# Tuning a nanobody against a sigma subunit, swap by swap

The target was an RNA polymerase sigma subunit from *Kibdelosporangium aridum*, possibly just one domain of it.

Target sequence: MSLGDIVVSTIKPVVVRYCRARIGRQDGSFAVADLVAKETLHAVLRSLTAEREPLLAITYRMAVKNVAKELKGEPGCADAALNVSVLPDGEREVLILRAMCGLTAEQTAEAIGSTPADVRMAQHRALEKLRKSSQLDGRVTRFGHGATMETLSERC

Starting nanobody (VHH): QVQLQESGGGLVQAGGSLRLSCAASGGTSGLSAVGWFRQAPGKEREFVAASRWNGGSTYYADSVRGRFTISRDNAKNTVYLEMNSLKPEDTAVYYCAAALLLTSPYSRPSVYNFWGQGTQVTVSS

The predicted pose of the binder on its target:
């Protein structure tokens, strides 16, 4: 197995989940998000020979760049099921990396250039804001609470 | 492809010291962690020490804490294991390992993507 194969297999799940969480579905499919993920994997492979930083830091930087390029006039994610627009950018990113991509606090900190303590704090604040936003919107449903981590990827 | 080559092993008297080196070649960008493991004949490979590639936290097995020190020379892409106060129980083949992801626990061999061929350390009583 080549170095490139090892790198791709290591980061591909993270990149795909990140792009799907940020871009969401277009015309009922993840085809656009998955294309951006593919472009991101190639960008990471090109950057490994030039960069002396951890793989997740390189990966996150390329993913953010390529997603931003795709979203340039943001379609927005404001919706009735889950409203991540109430989150500051930093808390949204931590929540995505932790909850949607499955990174540990240590891995998330490495990706974004922070500390595990700050990552845990940001995640706590993000979840608290989502719970309060659900209560303020009056979304008392048959399920009795706001969005869970599993529903975030399906909305965006 | 990343290659790791250990050196510095040998025969040493109990109470003595050795310094192992692990030279990394073939592109080391993207590495997140480096570690040392050891395996005595007939036993499972066990964790010795680990360090983050870009500095910061170091981790040691309880059996070597205070006696062994892991370090790295960024300019030479070389990882060291300084072993002091050696005991016959430290006799093993020592392996250098490197990981692309920062994954806890560092003591688990499966989190390491690249491995050296090993260097023998023998501590006589």
């Amino acid at each position: 197995m080549s170095l490139g194969d090892i790198v791709v297999s290591t980061i591909k799940p993270v990149v795909v989940r990140y792009c799907r969480a940020r871009i969401g579905r277009q015309d009922g499919s993840f085809a656009v998000a998955d294309l951006v993920a593919k472009e991101t994997l190639h960008a990471v492979l090109r950057s490994l020979t030039a960069e002396r930083e951890p793989l997740l830091a390189i990966t996150y930087r390329m993913a953010v760049k390529n997603v931003a390029k795709e979203l340039k006039g943001e379609p927005g994610c404001a919706d009735a099921a889950l409203n991540v627009s109430v989150l500051p950018d930093g808390e949204r990113e931590v929540l995505i990396l932790r909850a949607m991509c499955g990174l540990t606090a240590e891995q998330t900190a490495e990706a974004i250039g922070s500390t595990p303590a700050d990552v845990r704090m940001a995640q706590h604040r993000a979840l608290e804001k989502l719970r309060k936003s659900s209560q303020l919107d009056g979304r008392v449903t048959r399920f009795g609470h706001g969005a869970t981590m599993e529903t975030l990827s399906e909305r965006c | 492809q990343v290659q790791l080559q250990e050196s510095g092993g040998g025969l040493v008297q109990a109470g003595g010291s050795l310094r192992l080196s692990c030279a990394a070649s073939g592109g080391t960008s993207g590495l997140s962690a480096v570690g040392w493991f050891r395996q005595a004949p007939g036993k499972e490979r066990e964790f010795v020490a680990a360090s983050r590639w870009n500095g910061g936290s170091t981790y040691y097995a309880d059996s070597v804490r205070g006696r062994f020190t892991i370090s790295r020379d960024n300019a030479k892409n070389t990882v060291y294991l300084e072993m002091n106060s050696l005991k016959p129980e430290d006799t093993a083949v020592y392996y250098c390992a490197a990981a692309l992801l920062l994954t806890s626990p560092y003591s688990r061999p499966s989190v390491y993507n690249f491995w050296g061929q090993g260097t023998q350390v023998t501590v006589s009583s």

The site combined helical target residues (L3, I6, V7, T10, L48, T49, L55, L56, E106, Q107 and E110) with loop residues (R52, E53, P54 and T104). Numbering runs sequentially along each chain, without an antibody scheme.

Every structure and binding outcome here was predicted by computer, and none was measured. Each candidate was built on the baseline, the best design up to that point, and compared with it.

## S29D

The first candidate put an aspartate in place of binder S29, in CDR1. The starting nanobody had no reliable pose, so the serine had no known partners. Computed binding went down, and the swap was dropped. The candidate could not be placed confidently either, leaving no contacts to explain the cost of the negative charge.

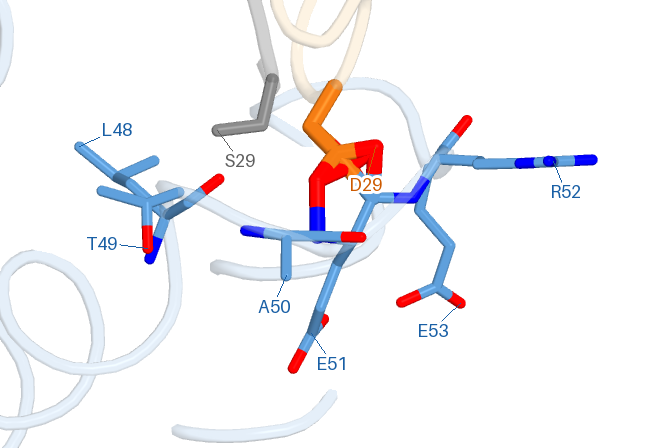
S29D near target L48 through E53, with the old side chain in gray, the new one in orange and target residues in blue. Dashes in these pictures mark polar contacts in a single prediction; the discussion ignores those that don't recur across predictions.

## N113H

Binder N113, in CDR3 and likewise without known partners, became histidine. Computed binding stayed about level, so the baseline stood. Trading an amide for a polar ring left the pose uncertain.

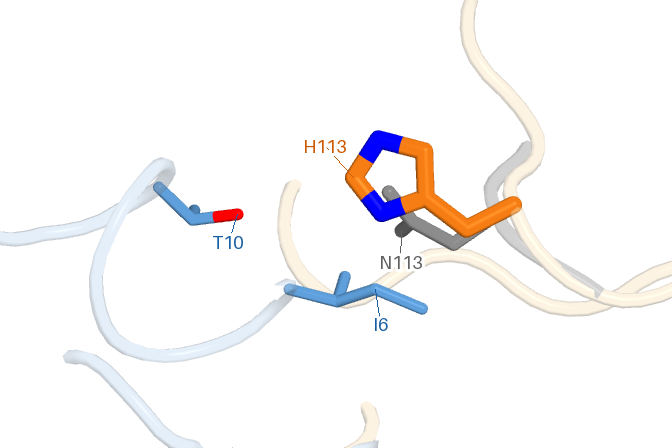
N113H beside target I6 and T10.

## L101Q+L102F

Two CDR3 leucines, neither yet placed against the target, became a polar glutamine and an aromatic phenylalanine. The pair lowered computed binding and was discarded. No trustworthy pose emerged, and neither swap could be blamed individually.

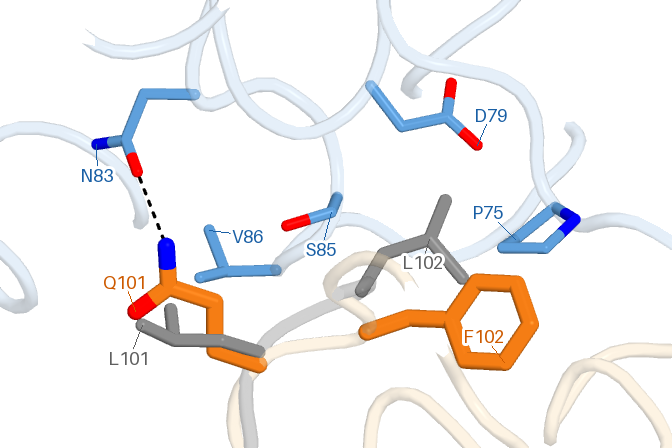
L101Q+L102F near target P75, D79, N83, S85 and V86, with the old binder laid onto the new pose.

## S32N

Back in CDR1, binder S32 had no established contacts when it became the larger asparagine. Down went computed binding, and serine stayed. With both poses uncertain, the cause was unclear.

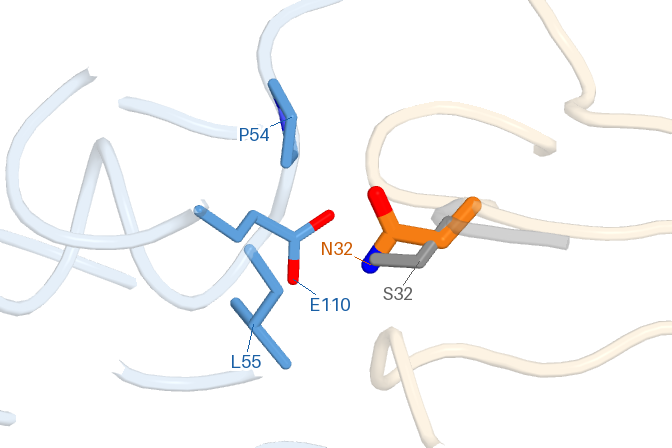
S32N with target P54, L55 and E110.

## W53R

This candidate replaced binder W53, a CDR2 tryptophan with no assigned partners, with arginine. Computed binding fell, so the swap was left behind. Losing a broad aromatic surface may have mattered, but there was still no dependable pose to check that against.

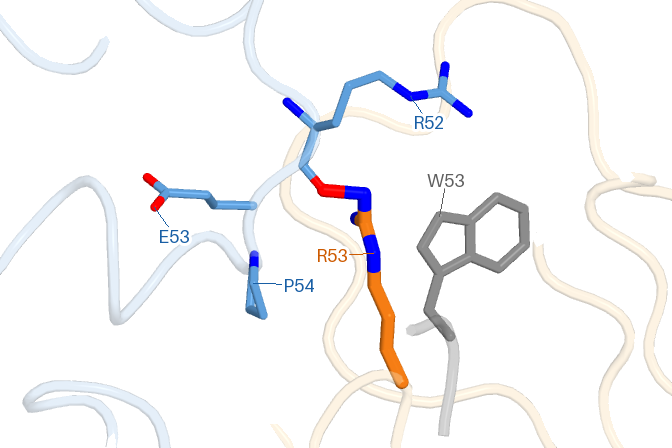
W53R near target R52, E53 and P54.

## S29I

Binder S29, still without defined contacts, became isoleucine. Computed binding went up, and this candidate became the baseline.

The nanobody now had a credible pose, with I29 resting against target L48, T49 and A50. A branched hydrocarbon suits those leucine and methyl surfaces, which may explain why isoleucine helped where aspartate had not.

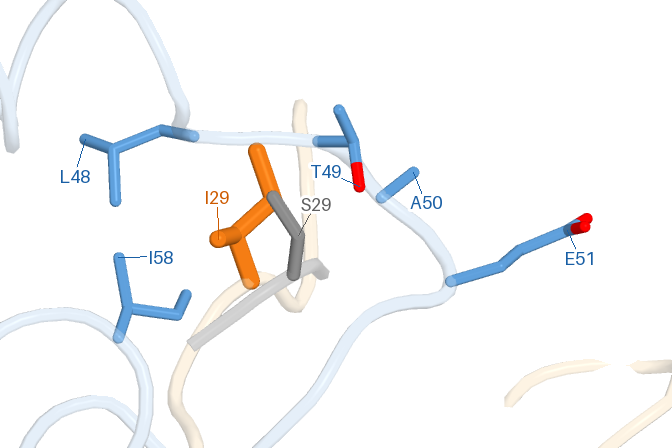
S29I among target L48, T49, A50, E51 and I58.

## N113G

In the new baseline, binder N113 only grazed target I6 and T10. Replacing it with glycine sent computed binding sharply down, and the swap was rejected.

The pose became uncertain again. Such light contacts hardly explain so large a loss; perhaps glycine's flexibility unsettled CDR3. Histidine had made little difference here, though in a design that had no firm pose to lose.

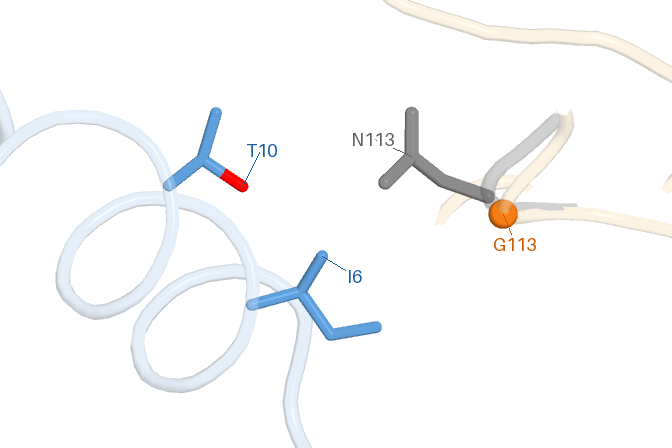
N113G near target I6 and T10, with the variant laid onto the earlier design's pose.

## L100F

Binder L100, in CDR3, sat against target T10 and L55. It was swapped for phenylalanine. The result was a large drop in computed binding, so leucine remained.

The candidate had no convincing pose. Both side chains are hydrophobic, which suggests a problem of shape: a rigid, wider ring may not fit where leucine did.

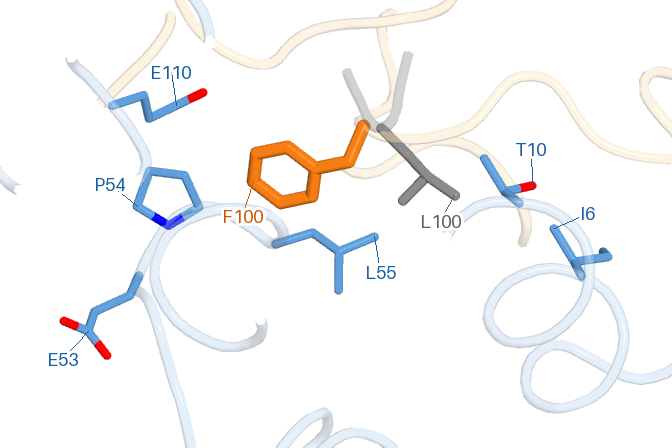
L100F with target I6, T10, P54, L55 and E110.

## S32G

Binder S32 made a hydrogen bond to target E110 before this candidate turned it into glycine. Computed binding declined, and the baseline held.

G32 only brushed E110, and new packing of binder L100 against target I6 and V7 did not make up the difference. The serine hydroxyl was probably a useful donor to the glutamate. Given the earlier asparagine result, its small size may have mattered too.

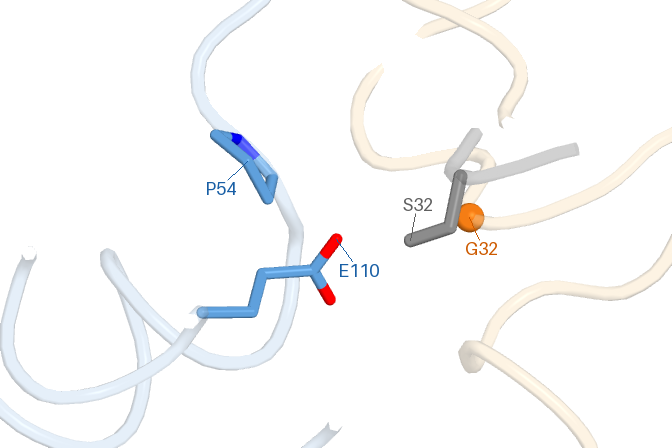
S32G beside target P54 and E110.

## L101G

Binder L101 lay against target T10 and L56, and glycine took its place. Computed binding plunged, and the swap went no further.

The model could no longer settle on a pose. Removing the side chain likely cost a hydrophobic anchor while also loosening the loop.

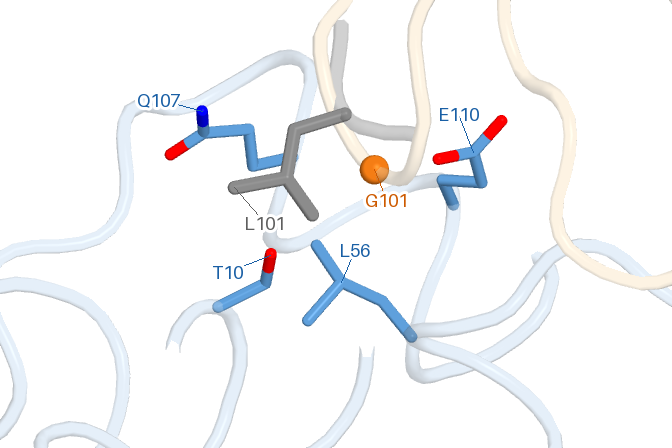
L101G near target T10, L56, Q107 and E110, with the variant laid onto the earlier design's pose.

## I29F

Binder I29, in contact with target L48, T49 and A50, became phenylalanine. There was no real change in computed binding, so isoleucine was retained.

F29 kept L48 and T49, traded A50 for target L3, and formed a backbone-to-backbone hydrogen bond with target E51. This position seemed to accept either hydrophobic shape, with no net benefit from the ring.

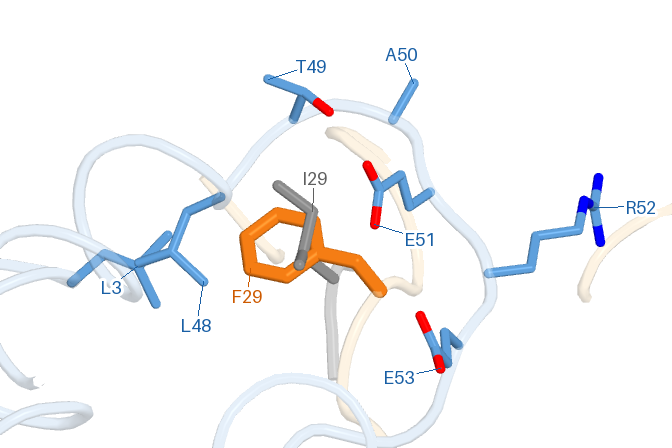
I29F with target L3 and L48 through E53.

## G30V+R52N

Binder G30, in CDR1, shared a backbone hydrogen bond with target L55, while binder R52, in CDR2, had no lasting target contact. They became valine and asparagine. Computed binding rose, and both swaps entered the baseline.

V30 gave up that hydrogen bond and nestled against target R52, E53 and P54. Binder N52 stayed out of steady contact. Valine's fit against the proline ring and neighboring carbons is a plausible reason for the gain, but neither swap was tested alone, so the credit belongs to the pair.

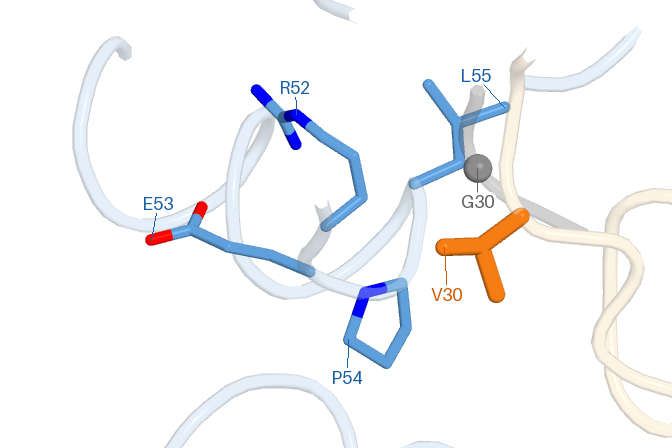
G30V against target R52, E53, P54 and L55.

## L31F

Binder L31, a CDR1 residue with no consistent target contact, was changed to phenylalanine. This raised computed binding and was carried forward.

F31 made no consistent contact either, but binder T28 gained a hydrogen bond to the backbone of target T49. The ring may have worked indirectly, by adjusting how CDR1 sat.

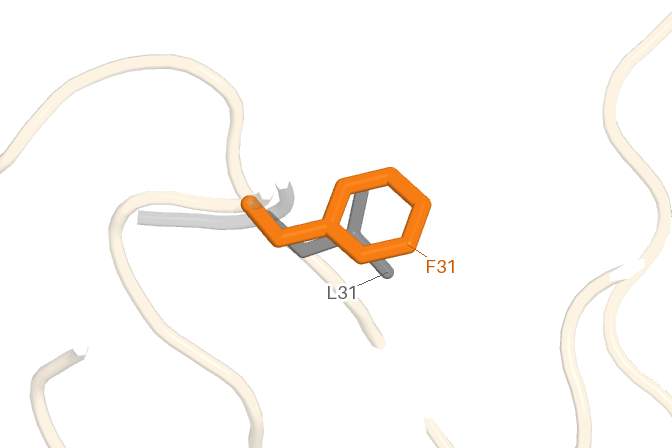
L31F, with no target residue close enough to be drawn.

## A33R

Binder A33, also in CDR1 and without a steady target partner, became arginine. Up went computed binding, and the swap joined the baseline.

R33 found no steady partner itself. Elsewhere, the backbone of binder framework residue N74 gained a hydrogen bond to target R52. A small shift in the nanobody's seating could account for that, though the contacts don't show how arginine would cause it.

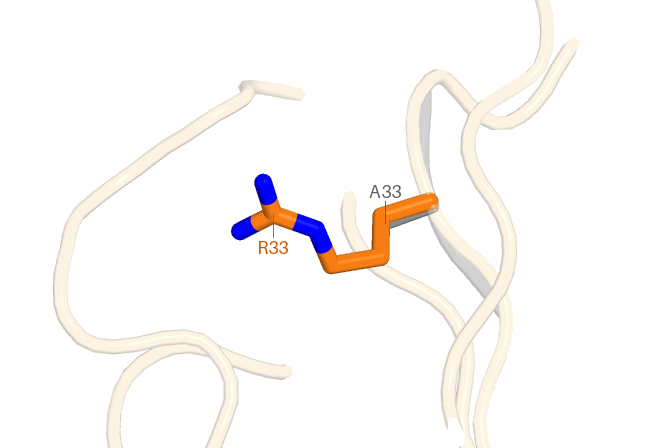
A33R, with no target residue within drawing range.

## L101F

Binder L101, still against target T10 and L56, was exchanged for phenylalanine. Computed binding went down, and leucine was kept.

F101 held both contacts and added target Q107, while binder I29 picked up target L3. The extra contacts don't explain the decline, though the ring may have fitted less comfortably than leucine.

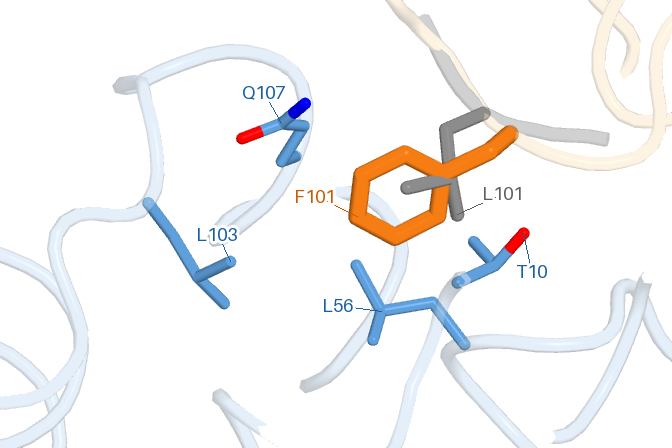
L101F with target T10, L56, L103 and Q107.

## S32T+L101K

Binder S32, hydrogen-bonded to target E110, became threonine, and binder L101, packed against target T10 and L56, became lysine. Computed binding fell steeply, and neither swap was adopted.

No reliable pose remained. Lysine may have brought charge into a hydrophobic contact, or threonine's extra methyl may have crowded the hydrogen bond. This candidate could not separate the two.

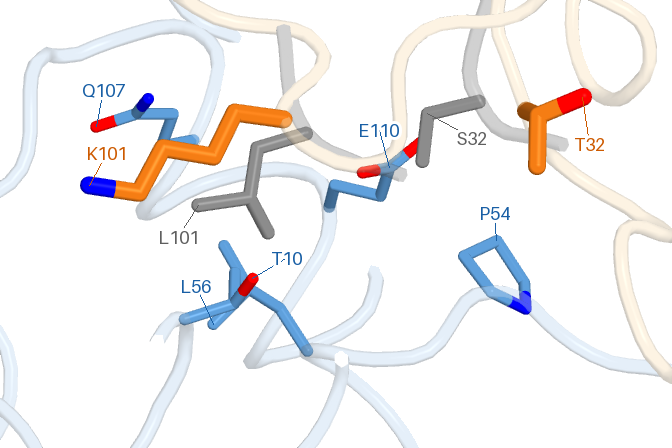
S32T+L101K near target T10, P54, L56, Q107 and E110, with the variant laid onto the earlier design's pose.

## The resulting design

The best design carried S29I+G30V+L31F+A33R+R52N. Its computed binding was far above the starting nanobody's, and its interface was predicted with confidence.

Final sequence: QVQLQESGGGLVQAGGSLRLSCAASGGTIVFSRVGWFRQAPGKEREFVAASNWNGGSTYYADSVRGRFTISRDNAKNTVYLEMNSLKPEDTAVYYCAAALLLTSPYSRPSVYNFWGQGTQVTVSS

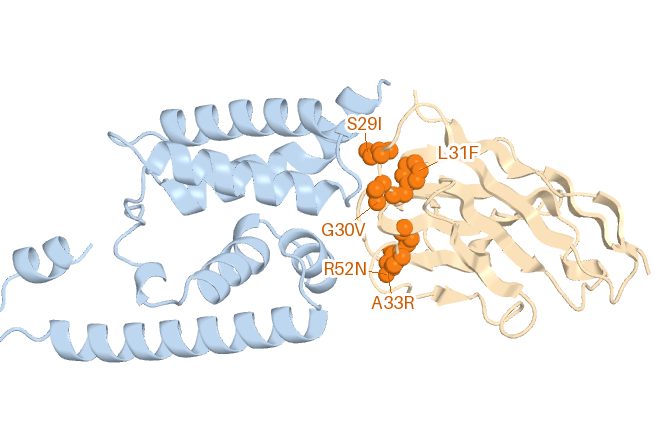
The whole final complex, with the target in pale blue, the binder in pale orange and side chains that differ from the start as orange spheres.

## What this target wants from a binder

The predictions favored a largely hydrophobic CDR3. Binder L100 packed against target L55, L101 against T10 and L56, and L102 against E106 and E110, with a backbone hydrogen bond to Q107. Binder F114 covered target L3 and I6, and framework V2 also met L3. Leucine was preferred over every alternative tried at binder positions 100 and 101.

Along the target's R52–P54 loop, the modelled interface relied on nonpolar surfaces: binder V30 lay along it, and binder W53 met P54. Hydrogen bonds ran from binder S32 to target E110, from binder T28 to the target's T49 backbone, and from the binder's N74 backbone to target R52.

The predictions also favored a hydrophobic residue at binder position 29, although I29 was not among the final design's steady contacts. F31 and A33R's arginine appeared to help indirectly, and N52 was supported only together with V30.

On the binder, the predictions argued against aspartate at 29, asparagine or glycine at 32, arginine at 53, phenylalanine at 100 or 101, and glycine at 101 or 113. Both pairs that put a polar or charged residue at 101 also lowered computed binding, though their partner swaps may share the blame.